# Antibody substitutions at an SsgA family interface

The target is an SsgA family regulator of sporulation and cell division from Kitasatospora.

Target sequence: MSDDQPGASGHPAASPGPLSLDIHQLVGFCGQRRSLRAEFRFDPAAALVVTVTFVAPEGRIPWVMGRDLLDQGLSVLGGLGDVQIWPVGPEGARTARLQLNHRDGMALFELPLPPLVRWLAATYRRVPAGAELRDVDWDAWAAALRESPEVRSD

Starting antibody Fv: VH: QVQLVQSGAEVKKPGASVKVSCKASGYTFTDYKMHWVRQAPGQGLEWIGYINPEDGDTYYNQKFKNRVTMTRDTSTSTAYMELSRLRSEDTAVYYCARWAVTLLFPIIRFDIWGQGTTLTVSS VL: DIQMTQSPSSLSASVGDRVTITCKASQSIIELGTDNLNWYQQKPGKAPKLLIYAASRLQSGVPSRFSGSGSGTDFTLTISPVQAEDFATYYCQQLYDIPSTFGAGTKLELK

In silico complex, binder last:
Amino acid sequence: MSDDQPGASGHPAASPGPLSLDIHQLVGFCGQRRSLRAEFRFDPAAALVVTVTFVAPEGRIPWVMGRDLLDQGLSVLGGLGDVQIWPVGPEGARTARLQLNHRDGMALFELPLPPLVRWLAATYRRVPAGAELRDVDWDAWAAALRESPEVRSD
Amino acid sequence: QVQLVQSGAEVKKPGASVKVSCKASGYTFTDYKMHWVRQAPGQGLEWIGYINPEDGDTYYNQKFKNRVTMTRDTSTSTAYMELSRLRSEDTAVYYCARWAVTLLFPIIRFDIWGQGTTLTVSS
Amino acid sequence: DIQMTQSPSSLSASVGDRVTITCKASQSIIELGTDNLNWYQQKPGKAPKLLIYAASRLQSGVPSRFSGSGSGTDFTLTISPVQAEDFATYYCQQLYDIPSTFGAGTKLELK
């Protein structure tokens, strides 16, 4: 299914719906892994960020991260501090690692690159790089920050 | 309430086999790995291995690898550990323990233990 | 295999005392920014009971007189003040590498 529908000249592309990925978390104890789901959401009114919700049987935890950080991490190490992402393996790699650092520890995930690449490209067709602040919804931006563990106590 | 209830005490002769059961209740059985630990009389704790109830995947301490088999029945929420070619040194209390992992920033622990199953191996 | 060395093997205390128990891993057990060190209490004829996980985090339902500290290879369980119900054997455990291993135990006895 294409998200590249031709239409009236100059109108903005449709915003992509949420992306759901099956991912793995490295949990230690000699390379143990757990399967969980990551749901990526993009709101054009808060276009600087993406919300990633990690879903497991014990609950759901949203995490806000920079859109440009994710985009950089599709080819090289992206991010500083509390969120880092990079491709795994040689050029043309099909997986990425996502690292979250927090006072409670470190989370390390492996996720498939191709669907993330396509989804992120669709977000840039909706709100291009450099246009993110044009139509900011500051209430939505504040709400997105409250959902991140970085912004909430505990 | 979350609990693990194990089968009763067993007395076996050397060379026999034993199968211990561990029935889970109060939580979703397939969401947590199940570990097995034993304790010989007057001794400390010794890890045997684990089973993932969702897919049946297992990992055994090399000390036991050719004598232990772990299985589960998801319809009864029950894990099993079978130890074969028993020796007198296998005399111990055998525990099942639930492996809990914290979401996002993983912290691993055995948070719920069965009451233990006493195995006596004597000629 | 990672060896877990606990000391002392036993100690005597009175109700109201402060006691400390140490545990040393033969190598660092930090993974993913977390010390993979747990503490358990075991009373005669009973299963072990989790007290502390990740070296210093208190398990739900465990009294705050129990605390854990340390990082890397050297860890301490502290009980202050000791209560009558705390006379038991205490074990440390690493969940960093397979096989998981336990300390030999520390028996806390009434003086």
């Amino acid at each position: 299914m294409s998200d590249d529908q031709p239409g009236a000249s100059g109108h903005p592309a449709a915003s992509p719906g949420p992306l759901s990925l099956d991912i793995h978390q490295l949990v230690g104890f000699c390379g143990q892994r757990r399967s969980l789901r990551a749901e990526f959401r993009f709101d054009p009114a808060a276009a600087l960020v993406v919300t990633v919700t990690f879903v497991a049987p014990e609950g759901r935890i949203p995490w806000v991260m920079g859109r440009d950080l994710l985009d950089q991490g599709l080819s090289v190490l992206g991010g500083l501090g509390d969120v880092q992402i990079w491709p795994v393996g040689p050029e043309g790699a099909r997986t990425a690692r996502l690292q979250l650092n927090h006072r409670d520890g470190m989370a390390l995930f492996e996720l498939p690159l191709p669907p993330l690449v396509r989804w992120l490209a669709a977000t840039y067709r909706r709100v291009p790089a450099g246009a993110e602040l044009r139509d900011v919804d500051w209430d939505a931006w504040a709400a997105a920050l409250r959902e991140s563990p970085e912004v909430r106590s505990d | 309430q979350v609990q693990l209830v194990q089968s009763g005490a067993e007395v076996k002769k050397p060379g026999a086999s034993v199968k211990v059961s561990c029935k889970a209740s109060g939580y979703t059985f397939t969401d947590y790995k199940m570990h097995w630990v034993r304790q010989a009389p007057g001794q400390g704790l010794e890890w045997i291995g684990y089973i993932n109830p969702e897919d049946g995947d297992t990992y055994y301490n090399q000390k036991f690898k050719n004598r232990v088999t772990m299985t589960r029945d998801t319809s009864t929420s029950t894990a099993y550990m079978e130890l074969s070619r028993l020796r007198s040194e296998d005399t111990a209390v055998y525990y099942c323990a639930r492996w809990a992992v914290t979401l996002l920033f993983p912290i691993i622990r055995f948070d719920i233990w069965g009451q233990g199953t006493t195995l006596t191996v004597s000629s | 295999d990672i060896q877990m060395t606990q000391s002392p093997s036993s100690l005597s205390a009175s109700v109201g005392d402060r006691v400390t128990i140490t545990c040393k891993a033969s190598q660092s057990i930090i993974e993913l920014g977390t010390d993979n060190l747990n503490w358990y209490q075991q009373k005669p004829g009973k299963a072990p009971k989790l007290l502390i996980y990740a070296a210093s985090r208190l398990q739900s339902g465990v009294p705050s007189r129990f605390s854990g500290s340390g990082s890397g290879t050297d860890f301490t369980l502290t009980i202050s003040p000791v209560q009558a119900e705390d006379f038991a054997t205490y074990y440390c455990q690493q969940l960093y590498d397979i096989p998981s291993t336990f300390g030999a135990g520390t028996k806390l006895e009434l003086k």

The site includes a target loop carrying Val27, Gly28 and Phe29, and strands bearing hydrophobic residues such as Phe54, Trp63, Met106 and Phe109. Gln25, Arg34, Glu58 and Asp104 add polarity and charge.

Numbering is sequential along each chain. Each mutant is compared with its parent, the best design so far. The structures and binding effects, however plausible, are computed rather than measured.

## Light-chain E31Y/S100A

What happens with tyrosine in CDR-L1 and alanine in CDR-L3?

Prediction: The effect is positive, and both substitutions are kept. Light-chain Glu31 touches target Gly28 and hydrogen-bonds to the Phe29 backbone; tyrosine gives up that bond but lies along Leu26 to Phe29. Light-chain Ala100 loses serine's contact with target Phe29, and heavy-chain Lys33 shifts its hydrogen bond from target Gln32 to the Arg33 backbone. The ring's broader coverage may explain the gain, though neither substitution is tested alone.

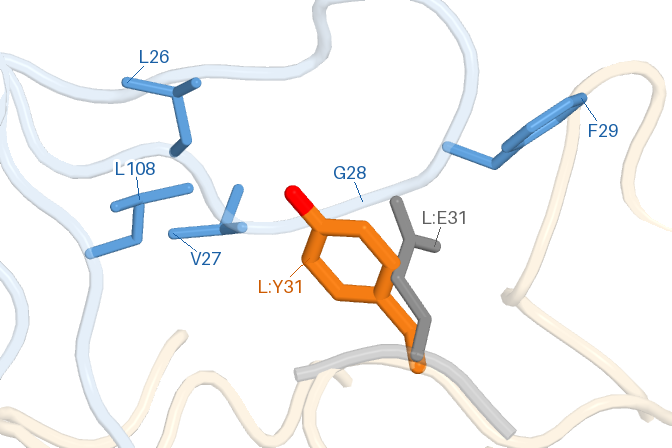
Light-chain E31Y beside target Leu26 to Phe29, with the old side chain gray, the new one orange and target residues blue. Only one of the repeated predictions is pictured each time, with dashes for its possible hydrogen bonds; a bond that most other predictions lack is treated as absent in the text.

## Heavy-chain Y32D/L103D

How do aspartates fare in CDR-H1 and CDR-H3?

Prediction: The effect is strongly negative. In the parent, heavy-chain Tyr32 rests against target Pro57, and heavy-chain Leu103 against target Phe54, Ala56, Glu58 and Ile61. The mutant cannot be placed reliably. Burying a carboxylate among hydrophobic groups and near Glu58 is probably costly.

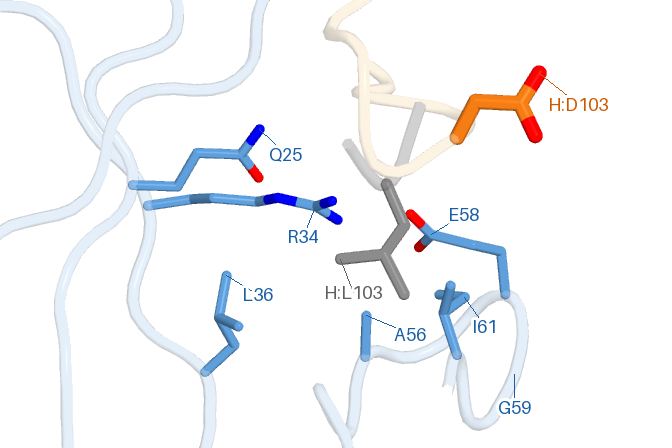
Heavy-chain L103D with target Ala56, Glu58 and Ile61.

## Heavy-chain L104S / light-chain Y96L

What follows when both CDR3 loops receive a smaller residue?

Prediction: The pair has a positive effect and is carried forward. Heavy-chain Leu104 meets target Phe54, Ile61, Trp63, Ala107 and Phe109, whereas serine only grazes the surface. However, heavy-chain Thr102 and Leu103 gain backbone hydrogen bonds to target Gln25, and Leu103 reaches target Phe109. Light-chain Leu96 keeps tyrosine's backbone bonds to target Phe29 and Gln32 and adds contact with Gly28. These gains may outweigh the lost packing.

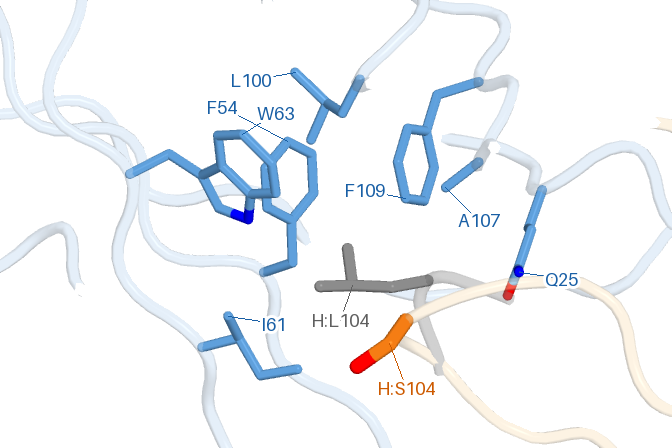
Heavy-chain L104S with target Phe54, Ile61, Trp63 and Phe109.

## Heavy-chain I108H / light-chain S28T

What do histidine in CDR-H3 and threonine in CDR-L1 do?

Prediction: A large negative effect leaves the parent in place. Heavy-chain Ile108 sits against target Val27, while light-chain Ser28 only brushes target Phe29. No dependable complex emerges for the mutant, but a polar imidazole may suit valine less well than an aliphatic side chain does.

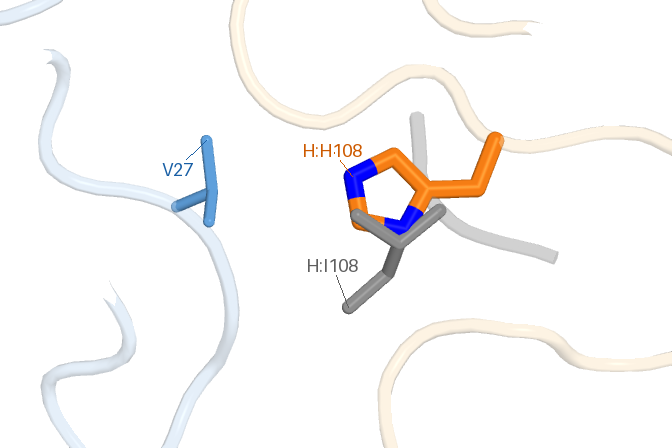
Heavy-chain I108H beside target Val27.

## Heavy-chain V101Q / light-chain L96V

How does the design respond to glutamine in CDR-H3 and valine in CDR-L3?

Prediction: The effect is sharply negative. Heavy-chain Val101 contacts target Val27 and Arg34, and light-chain Leu96 bonds through its backbone to target Phe29 and Gln32. The mutant's arrangement is uncertain. Glutamine may be too long and polar, or valine's branching near the backbone may disturb those bonds.

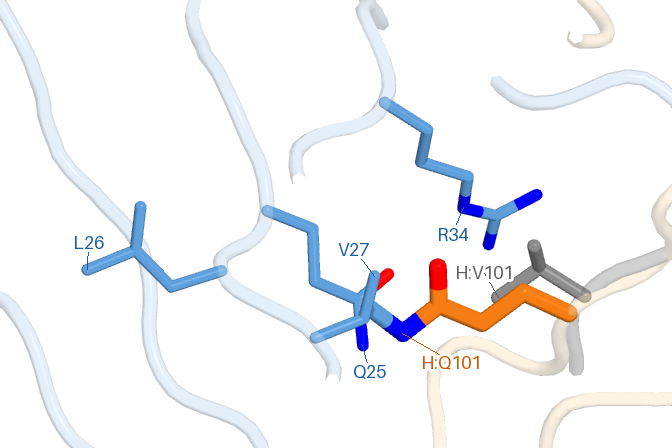
Heavy-chain V101Q with target Val27 and Arg34.

## Light-chain L32I/L95Y

What if one leucine becomes its isomer and another becomes aromatic?

Prediction: Together they have a strongly negative effect. Light-chain Leu32 in CDR-L1 pairs backbones with target Met106 and touches Leu108; light-chain Leu95 in CDR-L3 makes a backbone bond to target Gln32. Altered branching or extra bulk could misalign these bonds, though there is no trustworthy mutant structure to confirm it.

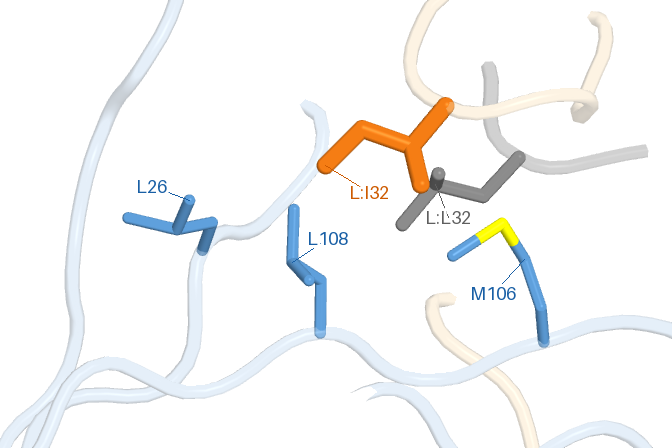
Light-chain L32I with target Leu26, Met106 and Leu108.

## Heavy-chain F105D / light-chain Y31L

What comes of exchanging two aromatic rings for aspartate and leucine?

Prediction: The effect is negative by a wide margin. Heavy-chain Phe105 lies against target Asp104 and Gly105, while light-chain Tyr31 covers target Val27 to Phe29. The new contacts are unresolved. Repulsion between aspartates and reduced coverage of the loop are both plausible causes.

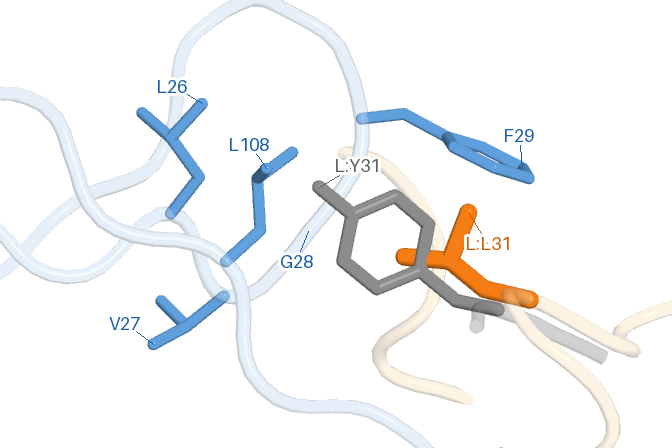
Light-chain Y31L, overlaid on the parent's pose, with target Leu26 to Phe29.

## Heavy-chain W99L / light-chain Y31E

How does leucine in CDR-H3 combine with a return to glutamate in CDR-L1?

Prediction: The combination has a large negative effect. Heavy-chain Trp99 spans target Val27 and Arg34, and light-chain Tyr31 also meets Val27. The mutant has no reliable placement, perhaps because two broad rings leave the same target loop at once.

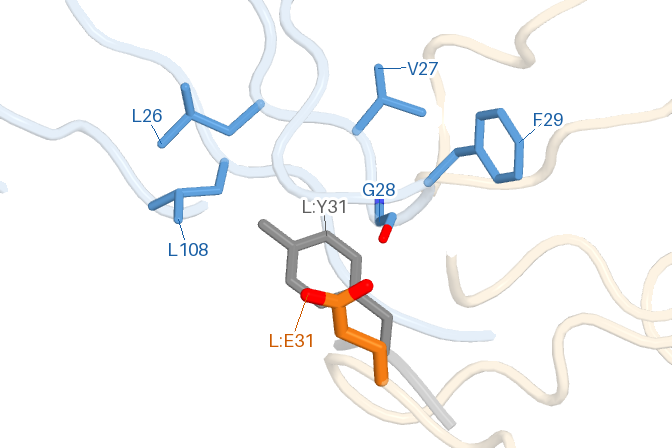
Light-chain Y31E with target Leu26 to Phe29.

## Heavy-chain Y32K / light-chain D97Y

What happens when CDR-H1 gains a positive charge and CDR-L3 loses a negative one?

Prediction: The effect is strongly negative. Heavy-chain Lys32 loses tyrosine's steady contact with target Pro57, while light-chain Tyr97 touches target Phe29 as aspartate does. Heavy-chain Leu103 also loses its bond to target Gln25 and its packing against Glu58. New contacts elsewhere, including a backbone bond from heavy-chain Val101 to target Arg34, apparently fail to compensate.

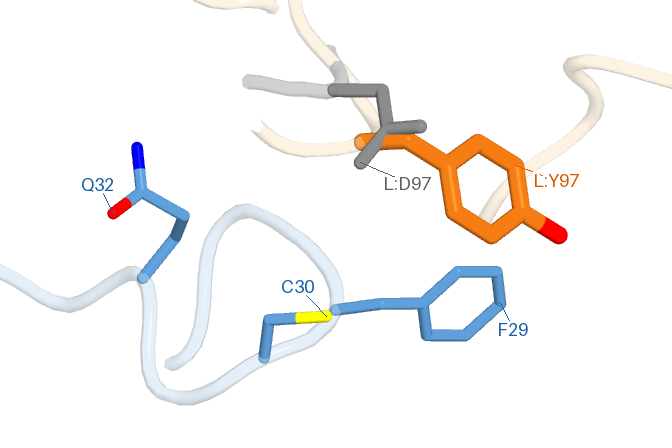
Light-chain D97Y with target Phe29, Cys30 and Gln32.

## Heavy-chain D31M/F105L

What do methionine in CDR-H1 and leucine in CDR-H3 change?

Prediction: Their effect is negative, so the parent stays. Heavy-chain Met31 retains aspartate's contact with target Pro57, but heavy-chain Leu105 loses phenylalanine's contacts with target Asp104 and Gly105. That loss may outweigh gains elsewhere, such as light-chain Leu32 reaching target Ala107.

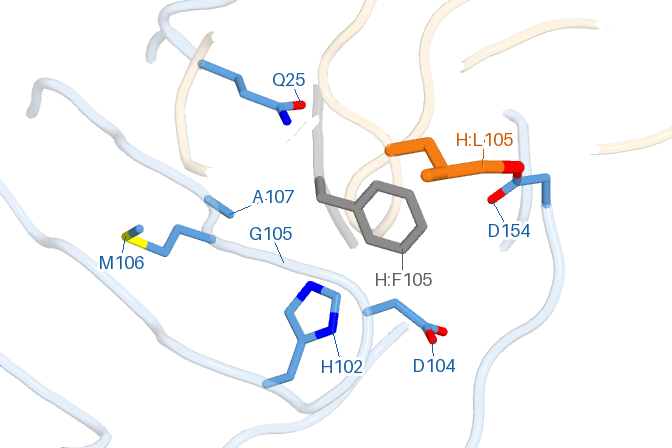
Heavy-chain F105L with target His102, Asp104 and Gly105.

## Heavy-chain D31L/I108Y

How do leucine in CDR-H1 and tyrosine in CDR-H3 fare?

Prediction: A strongly negative effect results. Heavy-chain Asp31 and Ile108 meet target Pro57 and Val27, respectively, and the mutant cannot be positioned with confidence. Like histidine earlier, tyrosine may fit poorly beside Val27, although each comes with a second substitution.

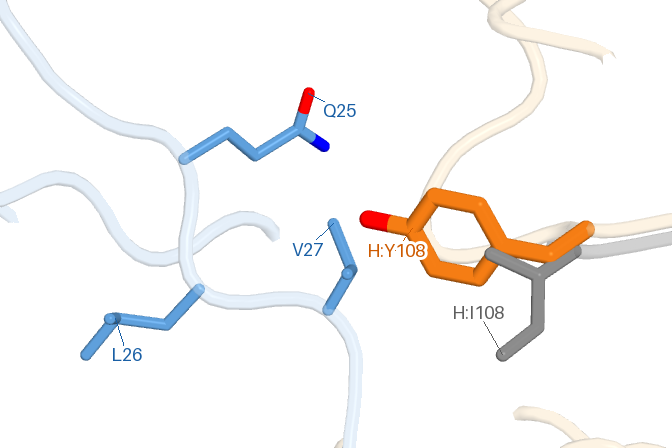
Heavy-chain I108Y, overlaid on the parent's pose, with target Gln25, Leu26 and Val27.

## Heavy-chain W99Y/L103Q

What if CDR-H3 takes a smaller ring and an amide?

Prediction: The effect is large and negative. Heavy-chain Leu103 nestles among target Phe54, Ala56, Glu58, Ile61 and Phe109, a mostly hydrophobic setting where glutamine's amide may lack partners. Tyrosine may also cover target Val27 and Arg34 less fully than tryptophan. The mutant's own contacts are uncertain.

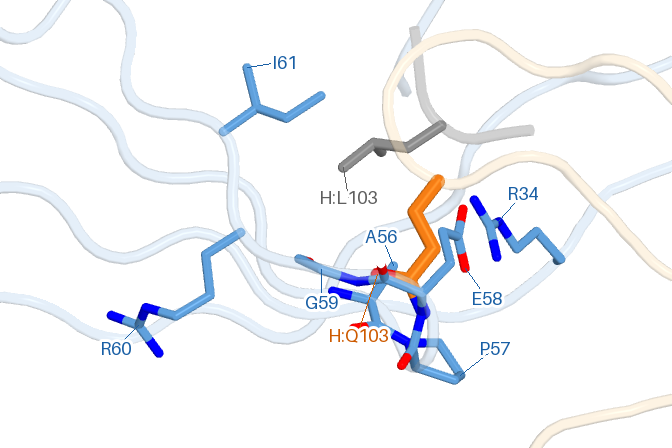
Heavy-chain L103Q, overlaid on the parent's pose, with target Ala56, Glu58 and Ile61.

## Heavy-chain S104L/F105G

What happens when leucine returns to CDR-H3 with glycine beside it?

Prediction: The effect is strongly positive, and this mutant becomes the parent. Where serine only skims the target, heavy-chain Leu104 now meets target Trp63, His102, Asp104 and Gly105, taking over the surface phenylalanine covered. Heavy-chain Gly105 forms a backbone-to-backbone hydrogen bond with target Met106, and light-chain Tyr31 gains a bond to the target Leu26 backbone. Glycine's small size and flexibility may let the main chain approach while leucine supplies the packing, so the credit belongs to the pair.

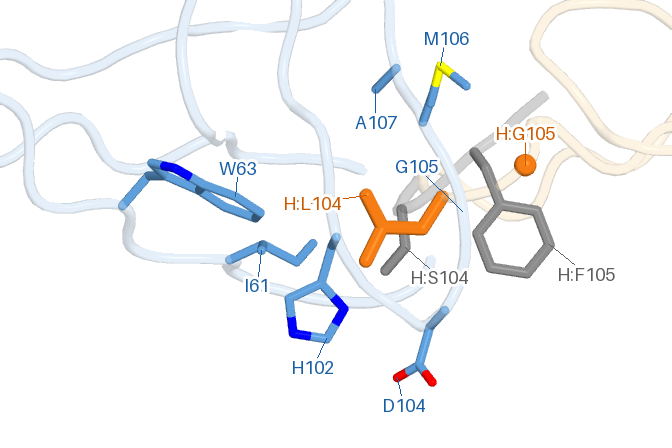
Heavy-chain S104L/F105G with target Trp63, His102, Asp104, Gly105 and Met106.

## Heavy-chain Y32S/L104P

How do serine in CDR-H1 and proline in CDR-H3 affect the design?

Prediction: They have a sharply negative effect. The substitutions remove the ring that meets target Pro57 and the leucine that meets target Trp63 and His102. No reliable complex is obtained. Proline restricts the backbone and might also disrupt the neighboring bond to target Met106.

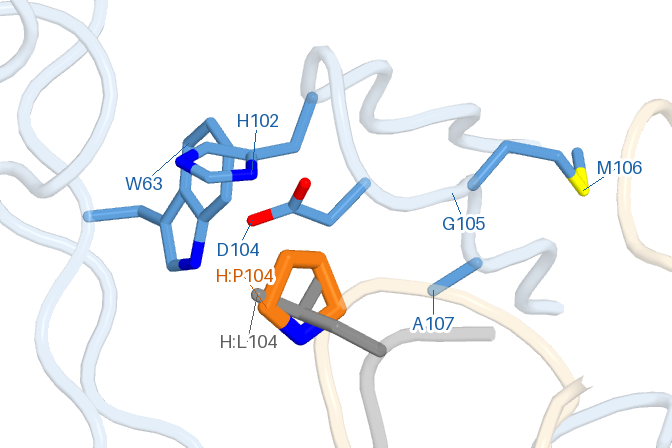
Heavy-chain L104P with target Trp63, His102 and Met106.

## Heavy-chain E54T/V101E

What follows when CDR-H2 loses a glutamate and CDR-H3 gains one?

Prediction: The effect is strongly negative. Heavy-chain Glu54 only grazes target Ser35, while heavy-chain Val101 rests against target Arg34. Although glutamate could in principle pair with arginine, the mutant's placement is unresolved. Taken with V101Q, this suggests a preference for a compact, nonpolar residue.

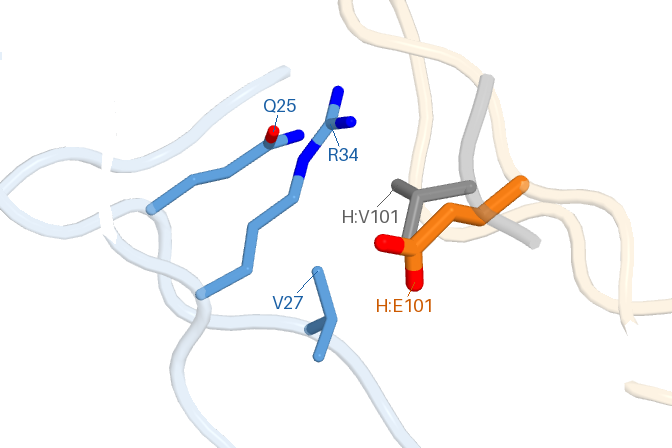
Heavy-chain V101E with target Gln25, Val27 and Arg34.

## Light-chain I30E/Y31L

What do adjacent glutamate and leucine substitutions do in CDR-L1?

Prediction: The negative effect is large, and neither is kept. Light-chain position 30 brushes target Phe29 with either residue. Light-chain Leu31 still meets target Gly28 and Phe29, but loses tyrosine's contacts with Leu26 and Val27, including the hydrogen bond. Leucine's shorter reach and lack of a hydroxyl probably contribute.

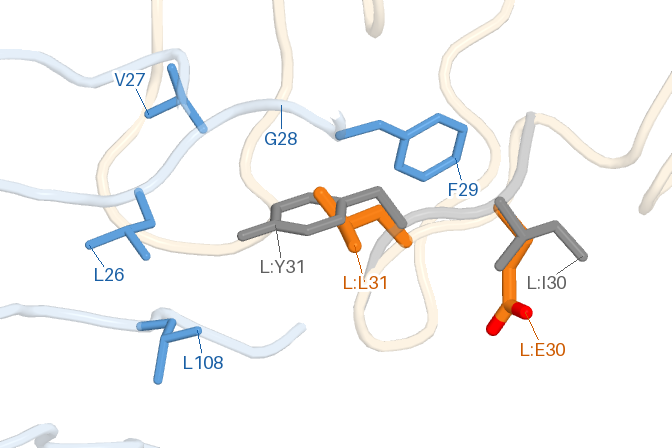
Light-chain I30E/Y31L with target Leu26 to Phe29.

## Heavy-chain F105G / light-chain E31Y/Y96L/S100A

The best design overall is the S104L/F105G mutant, whose predicted binding is far better than the start's and whose interface is modelled with confidence. Heavy-chain Leu104 is back to its starting identity.

Final sequence: VH: QVQLVQSGAEVKKPGASVKVSCKASGYTFTDYKMHWVRQAPGQGLEWIGYINPEDGDTYYNQKFKNRVTMTRDTSTSTAYMELSRLRSEDTAVYYCARWAVTLLGPIIRFDIWGQGTTLTVSS VL: DIQMTQSPSSLSASVGDRVTITCKASQSIIYLGTDNLNWYQQKPGKAPKLLIYAASRLQSGVPSRFSGSGSGTDFTLTISPVQAEDFATYYCQQLLDIPATFGAGTKLELK

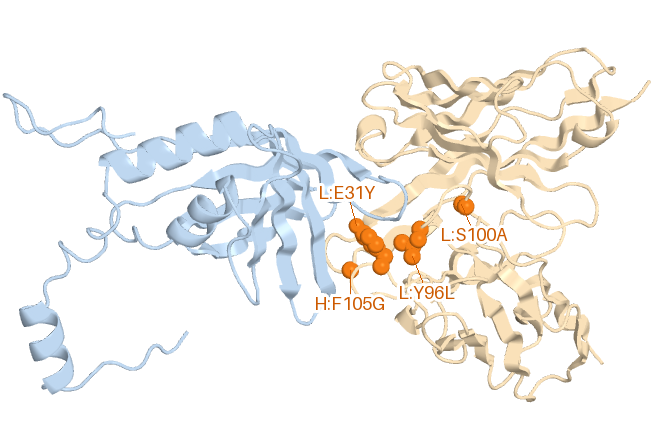
The final complex, with the target pale blue, the binder pale orange and side chains that differ from the start as orange spheres.

## What this target wants from a binder

Because substitutions come in pairs, preferences at single positions are inferences. Along the target's Val27 to Phe29 loop, the predictions favor broad rings at light-chain Tyr31 and heavy-chain Trp99, with aliphatic heavy-chain Val101 and Ile108 retained. Heavy-chain Tyr32 supplies another ring against target Pro57.

On the strands, they favor hydrophobic heavy-chain Leu103 against target Phe54 and Phe109, and heavy-chain Leu104 against target Trp63 and His102, followed by glycine. Backbone fit also appears important: heavy-chain Gly105 bonds to target Met106, and light-chain Leu95 and Leu96 to target Gln32.

The predictions argue against acids or amides at heavy-chain 101 and 103, proline at heavy-chain 104, rings at heavy-chain 108, and replacing light-chain Tyr31 or heavy-chain Tyr32 and Trp99. Smaller CDR-H3 side chains fare best here when that loop gains backbone hydrogen bonds and a neighbor takes up some of the packing.